A phenylalanine just after the target's opening methionine offers a binder a large aromatic surface at the very start of the chain. The target is a UspA domain-containing protein from Betaproteobacteria, possibly one domain of it, and the binder is an 86-residue minibinder. All structures and outcomes here come from a structure prediction model, and real binding may differ.

Target sequence: MFKHLLVPVDGTELSEKAAQTAIDLAAKLGAALTAFVAEPMPPLPNMGSSPAVYKRDADAHMARTEQHARQVLARIGERAAEVGVKYQGKFLRTDAIDQAIVDAAKEFDCDLIVMATHGRGVFGELLFGSHTKNVLSRCKVPVLVLH

Starting binder: RLNVFYAEGDTIYPYFYDEDTDKVVVLQFDVEDDDLKVKDVREISYEEALEELEEQGVEIPENGGNLAKVKVGNVYVFLVSSEDDQ

That phenylalanine is the target's Phe2, and together with Met1 it meets the binder's Val25. The binder's third and fourth strands lie against a helical surface that includes the target's Thr21, Leu25, Lys28 and Leu29. Its sixth strand pairs with the target's last strand, through backbone hydrogen bonds to Val143, Val145 and His147. Each new design is made from the working design, the best so far, and compared with it.

With glutamate in place of Val25 and valine in place of Leu27, predicted binding is far weaker. These third-strand residues originally cover the target's Met1, Phe2 and Leu25, but the model cannot place the new design reliably. Burying a charge may be costly, as may shortening a hydrophobic side chain; the two effects cannot be separated.

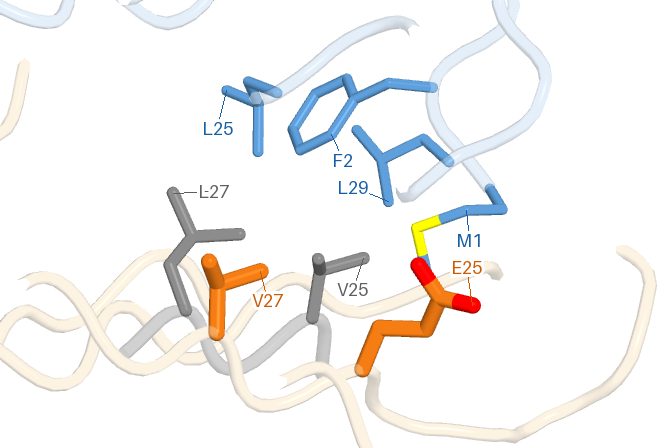
Glutamate in place of Val25 and valine in place of Leu27 near the target's Met1, Phe2, Leu25 and Leu29, with old side chains gray, new ones orange and target residues blue. Each close-up shows one of several predicted models, with close polar atoms joined by dashes; the description keeps to bonds found in a majority of the models.

Isoleucine in place of Val25 leaves predicted affinity about the same. It rests on the target's Met1 and Phe2 just as valine does, and the binder's Val77 picks up the target's Leu144. Either branched hydrophobic residue seems to serve, and valine stays.

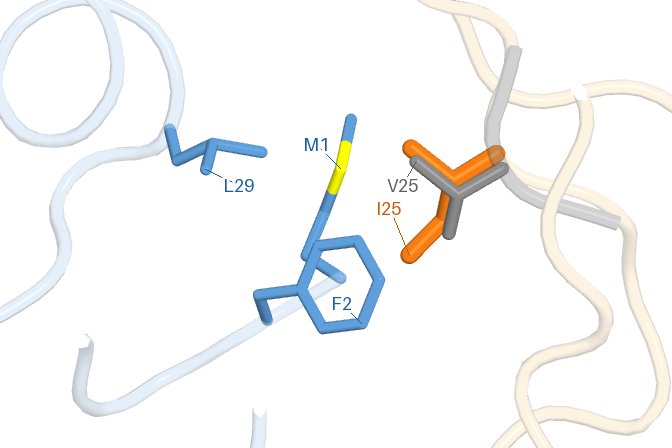
Isoleucine in place of Val25, by the target's Met1, Phe2 and Leu29.

Glycine in place of Val75, together with tryptophan in place of Tyr76, is expected to hurt. On the sixth strand, Val75 grazes the target's His147, while Tyr76 lies against it and shares a backbone hydrogen bond. Neither replacement holds a steady contact, the binder shifts, and contacts with the target's Leu112 and Leu127 disappear. Extra flexibility or extra bulk could be unsettling this end of the strand pair.

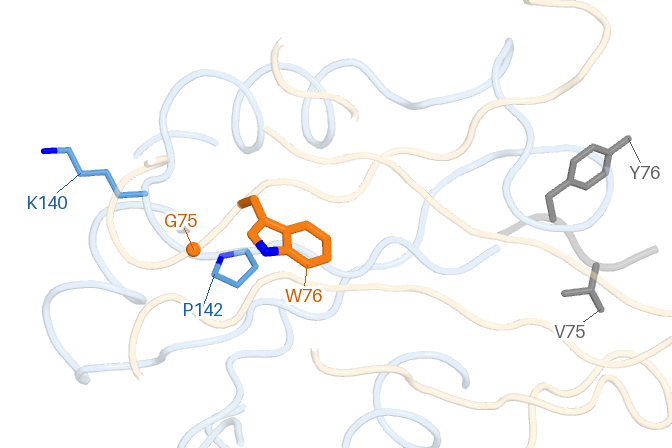
Glycine in place of Val75 and tryptophan in place of Tyr76, with the old binder overlaid on the new pose and the target's Lys140 and Pro142 drawn.

The calculation strongly disfavors serine in place of Leu36 combined with isoleucine in place of Val38. On the fourth strand, Leu36 covers the target's Leu146, and Val38 nestles among its Asp24, Leu25 and Lys28. No dependable binding arrangement emerges afterward. Serine may leave a hydrophobic patch bare, or isoleucine may crowd the helix.

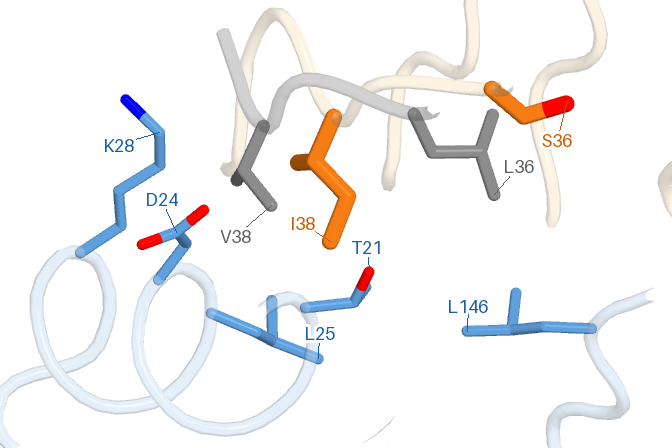
Serine in place of Leu36 and isoleucine in place of Val38, near the target's Thr21, Asp24, Leu25, Lys28 and Leu146.

When the third strand carries leucine in place of Phe29, predicted affinity decreases sharply. The ring spans the target's helical Thr21 and its strand residue Leu144, whereas with leucine the binder's position becomes uncertain. Hydrophobicity alone appears insufficient, so the ring's size and flat shape probably matter.

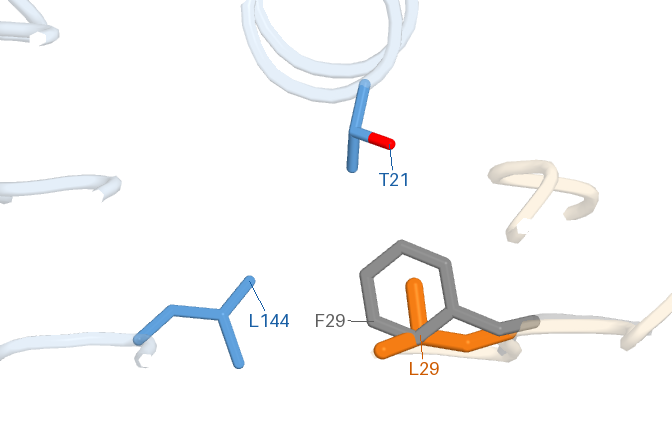
Leucine in place of Phe29, beside the target's Thr21 and Leu144.

Alanine in place of Val80 makes little difference to predicted binding. This sixth-strand position still touches the target's Leu136 and keeps its backbone hydrogen bond to Val143, although the binder's Phe16 loses Leu112. The backbone may be the main contribution here. The substitution is not kept.

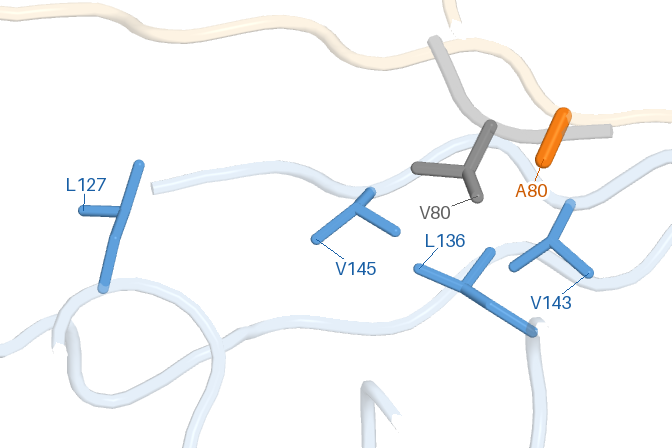
Alanine in place of Val80, among the target's Leu127, Leu136, Val143 and Val145.

Next door, with glycine in place of Leu79, the modelled interface improves. Leucine only brushes the target's Val143 and Leu144, and glycine brushes Val143 alone. Elsewhere, the binder's Phe5 now reaches Leu144, while contacts with the target's Leu112 and Leu127 are lost. Removing an underused side chain may let the surfaces settle together. This becomes the working design.

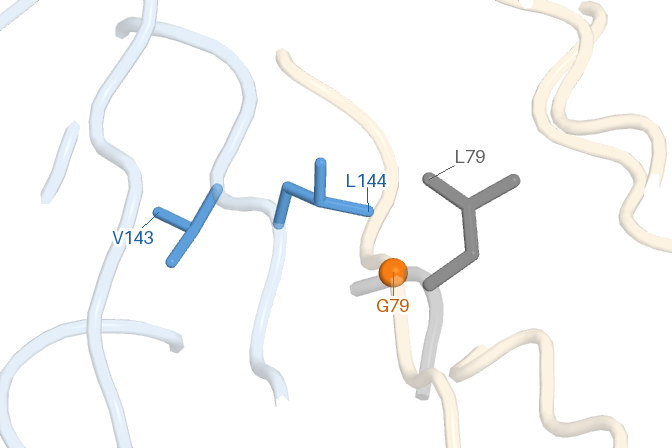
Glycine in place of Leu79, near the target's Val143 and Leu144.

Serine in place of Val41 is expected to hurt badly. From the fourth strand, valine presses against the target's Lys28 and Leu29, which serine scarcely reaches. The binder moves, its Leu67 leaving the target's Phe128 and its Val77 leaving Leu146. Lysine has a long hydrocarbon stem, so this patch probably calls for a nonpolar partner despite the nearby charge.

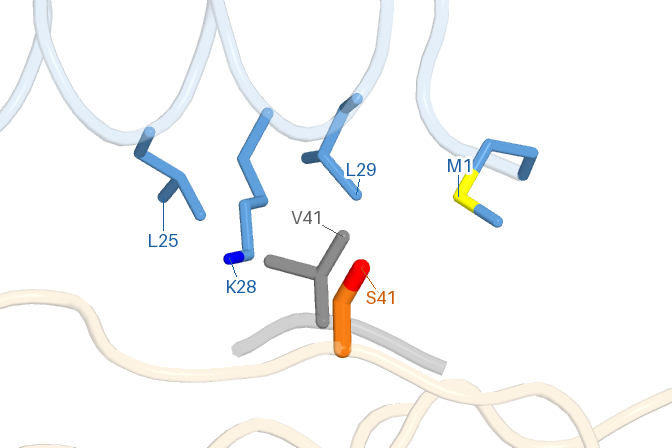
Serine in place of Val41, with the target's Met1, Leu25, Lys28 and Leu29.

The calculation is indifferent to tyrosine in place of Phe78. Both rings lie on the target's Phe128 and Val145, and the backbone hydrogen bond to Val145 persists. There seems to be room for a hydroxyl but no reward for it, and phenylalanine remains.

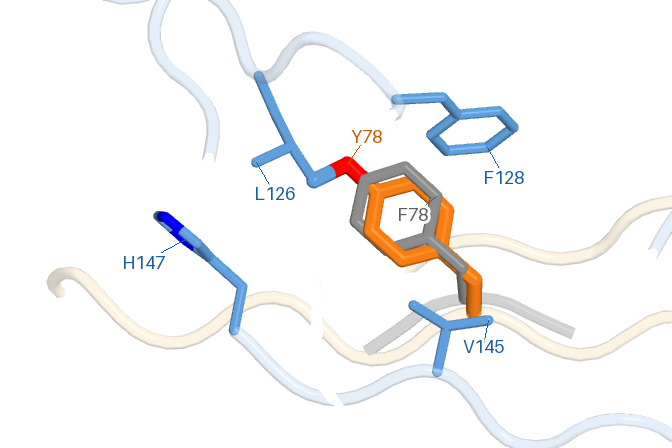
Tyrosine in place of Phe78, near the target's Leu126, Phe128, Val145 and His147.

With glutamate in place of Lys39 and aspartate in place of Val41, the modelled interface deteriorates severely. Lys39 has only glancing contact with the target's Lys28, while Val41 sits on Lys28 and Leu29. Acids might seem natural partners for a lysine, yet no convincing complex forms. Given the serine result, losing valine is a plausible cause, though glutamate may contribute.

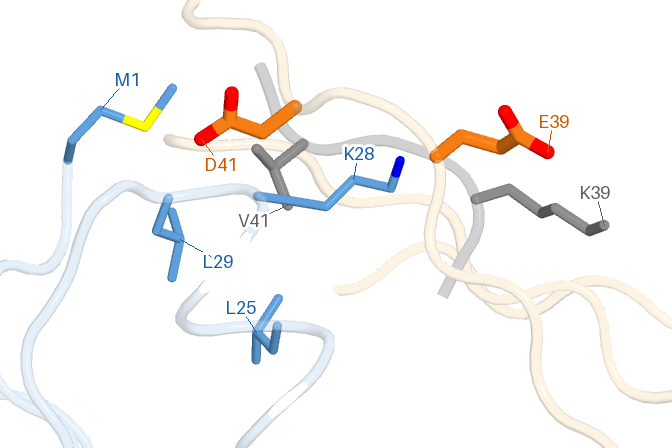
Glutamate in place of Lys39 and aspartate in place of Val41, overlaid on the earlier pose by the target's Met1, Leu25, Lys28 and Leu29.

Predicted binding is weaker with tryptophan in place of Phe5 and arginine in place of Lys39. The first-strand ring still meets the target's Leu144, and arginine skims Lys28 as lysine does. These unchanged contacts do not explain the decline or show which substitution causes it.

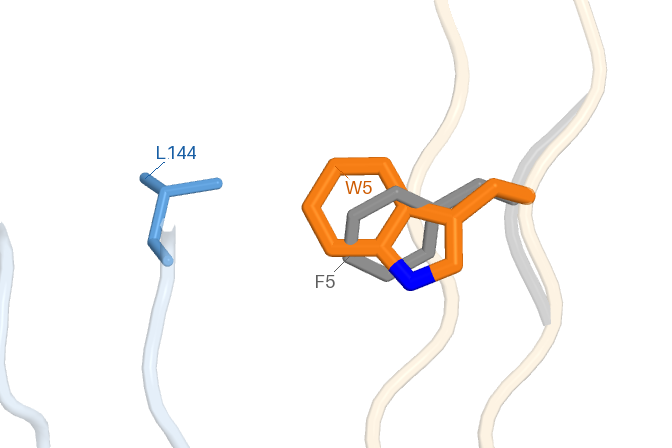
Tryptophan in place of Phe5, beside the target's Leu144.

Asparagine in place of Asp35 has no clear effect on predicted affinity. In the starting design, this fourth-strand aspartate forms a salt bridge with the target's Lys17, but in the working design it hardly makes contact, and neither does asparagine. The charge seems to add little, and the working design is unchanged.

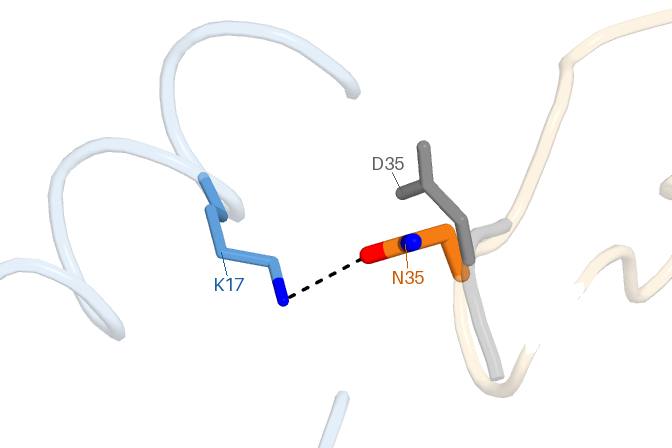
Asparagine in place of Asp35, near the target's Lys17.

For leucine in place of Phe16 along with proline in place of Ser82, predicted affinity increases. On the second strand, leucine keeps the target's Phe2 but gives up Pro142 and Leu144. In the loop after the sixth strand, proline adds the target's Lys140 to serine's contact with Val141. The binder's Asp18 also gains Phe2, although its Asp20 approaches the like-charged Asp111 and its Leu67 loses Phe128. Proline may steady the loop, but neither substitution can be credited alone. Both enter the working design.

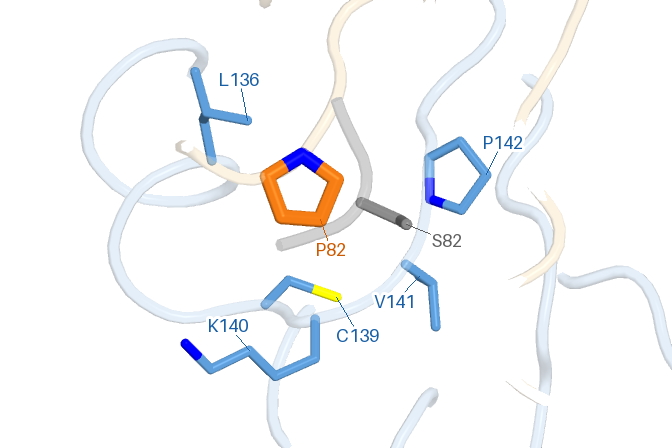
Proline in place of Ser82, by the target's Leu136, Cys139, Lys140, Val141 and Pro142.

Asparagine in place of Phe29, paired with alanine in place of Phe78, is heavily disfavored by the calculation. Asparagine fails to hold the target's Leu144. Alanine retains the backbone hydrogen bond to Val145 but no longer covers that residue or Phe128. The binder's Leu16 gains the target's Leu112, apparently too little to offset the missing rings, whose separate costs are unknown.

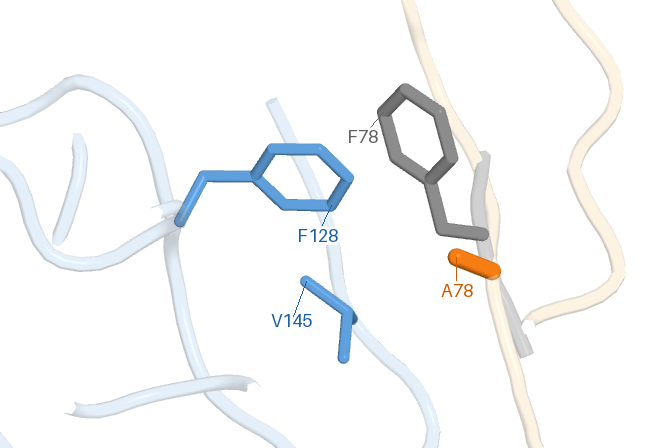
Alanine in place of Phe78, with the target's Phe128 and Val145.

Tyrosine in place of Phe29 makes predicted binding much weaker. Phenylalanine rests on the target's Leu144, and adding just a hydroxyl leaves the model without a trustworthy placement. Taken with the leucine result, this suggests a snug, nonpolar space that needs filling but cannot accommodate a polar tip.

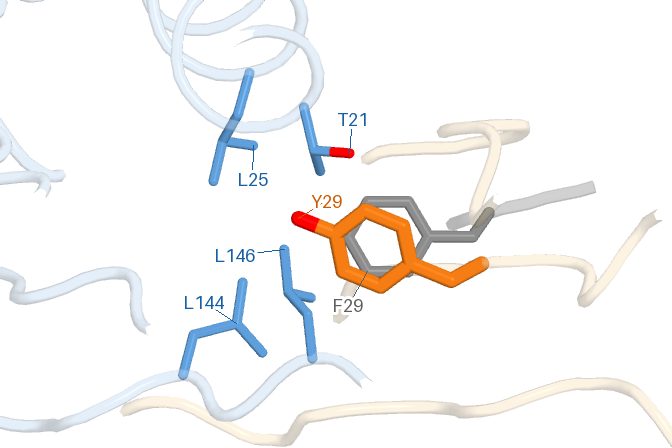
Tyrosine in place of Phe29, among the target's Thr21, Leu25, Leu144 and Leu146.

Threonine in place of Tyr76 is expected to help. Like tyrosine, it lies against the target's His147 and keeps the backbone hydrogen bond, so the contacts do not account for the gain. Threonine's preference for strands may support the pairing. The substitution is kept.

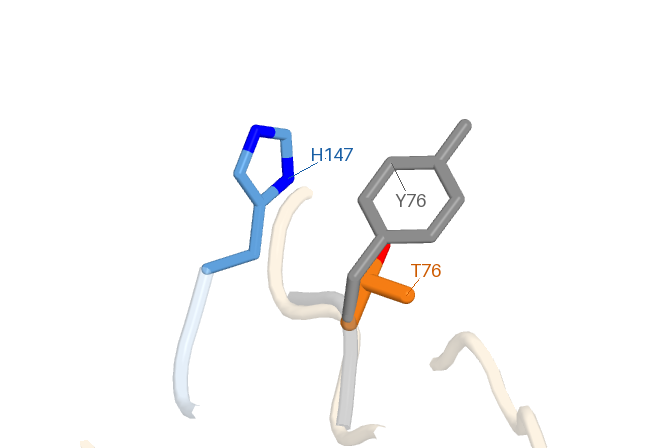
Threonine in place of Tyr76, beside the target's His147.

This design is the best overall, with a confidently modelled interface and far stronger predicted binding than the start. It carries leucine in place of Phe16, threonine in place of Tyr76, glycine in place of Leu79 and proline in place of Ser82.

Final binder: RLNVFYAEGDTIYPYLYDEDTDKVVVLQFDVEDDDLKVKDVREISYEEALEELEEQGVEIPENGGNLAKVKVGNVTVFGVSPEDDQ

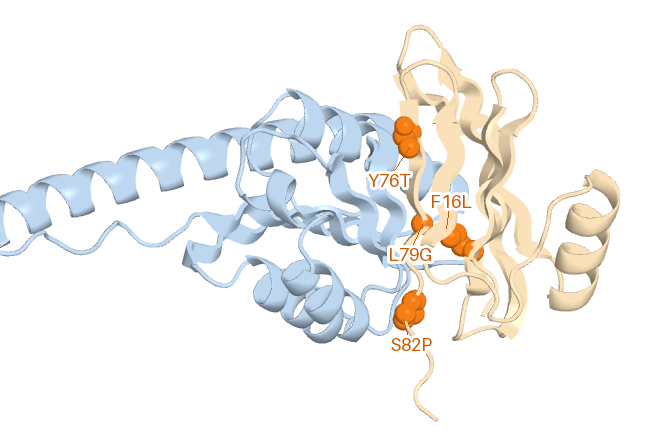
The final complex, with the target pale blue, the binder pale orange and the side chains that differ from the start as orange spheres.

For this target, the predictions favor a binder that pairs its backbone with the target's Val143, Val145 and His147 while covering the neighboring hydrophobic surface. The clearest side-chain needs are phenylalanine at binder position 29, against the target's Leu144, and a nonpolar residue such as valine at 41, against Lys28 and Leu29. Along the pairing strand, the calculation prefers threonine at 76 and glycine at 79, and accepts either phenylalanine or tyrosine at 78 and valine or alanine at 80. Valine or isoleucine suits position 25, over the target's Met1 and Phe2, and leucine at 16 with proline at 82 is favored as a pair.

The predictions argue against leucine or tyrosine at 29 and small polar residues at 41. They also suggest preserving the binder's hydrophobic Leu27, Leu36 and Val38, and avoiding an acid at 25 or tryptophan at 5 or 76, though that evidence comes only from paired substitutions. Close nonpolar fit appears to count for more in these models than matching the target's lysines with opposite charges.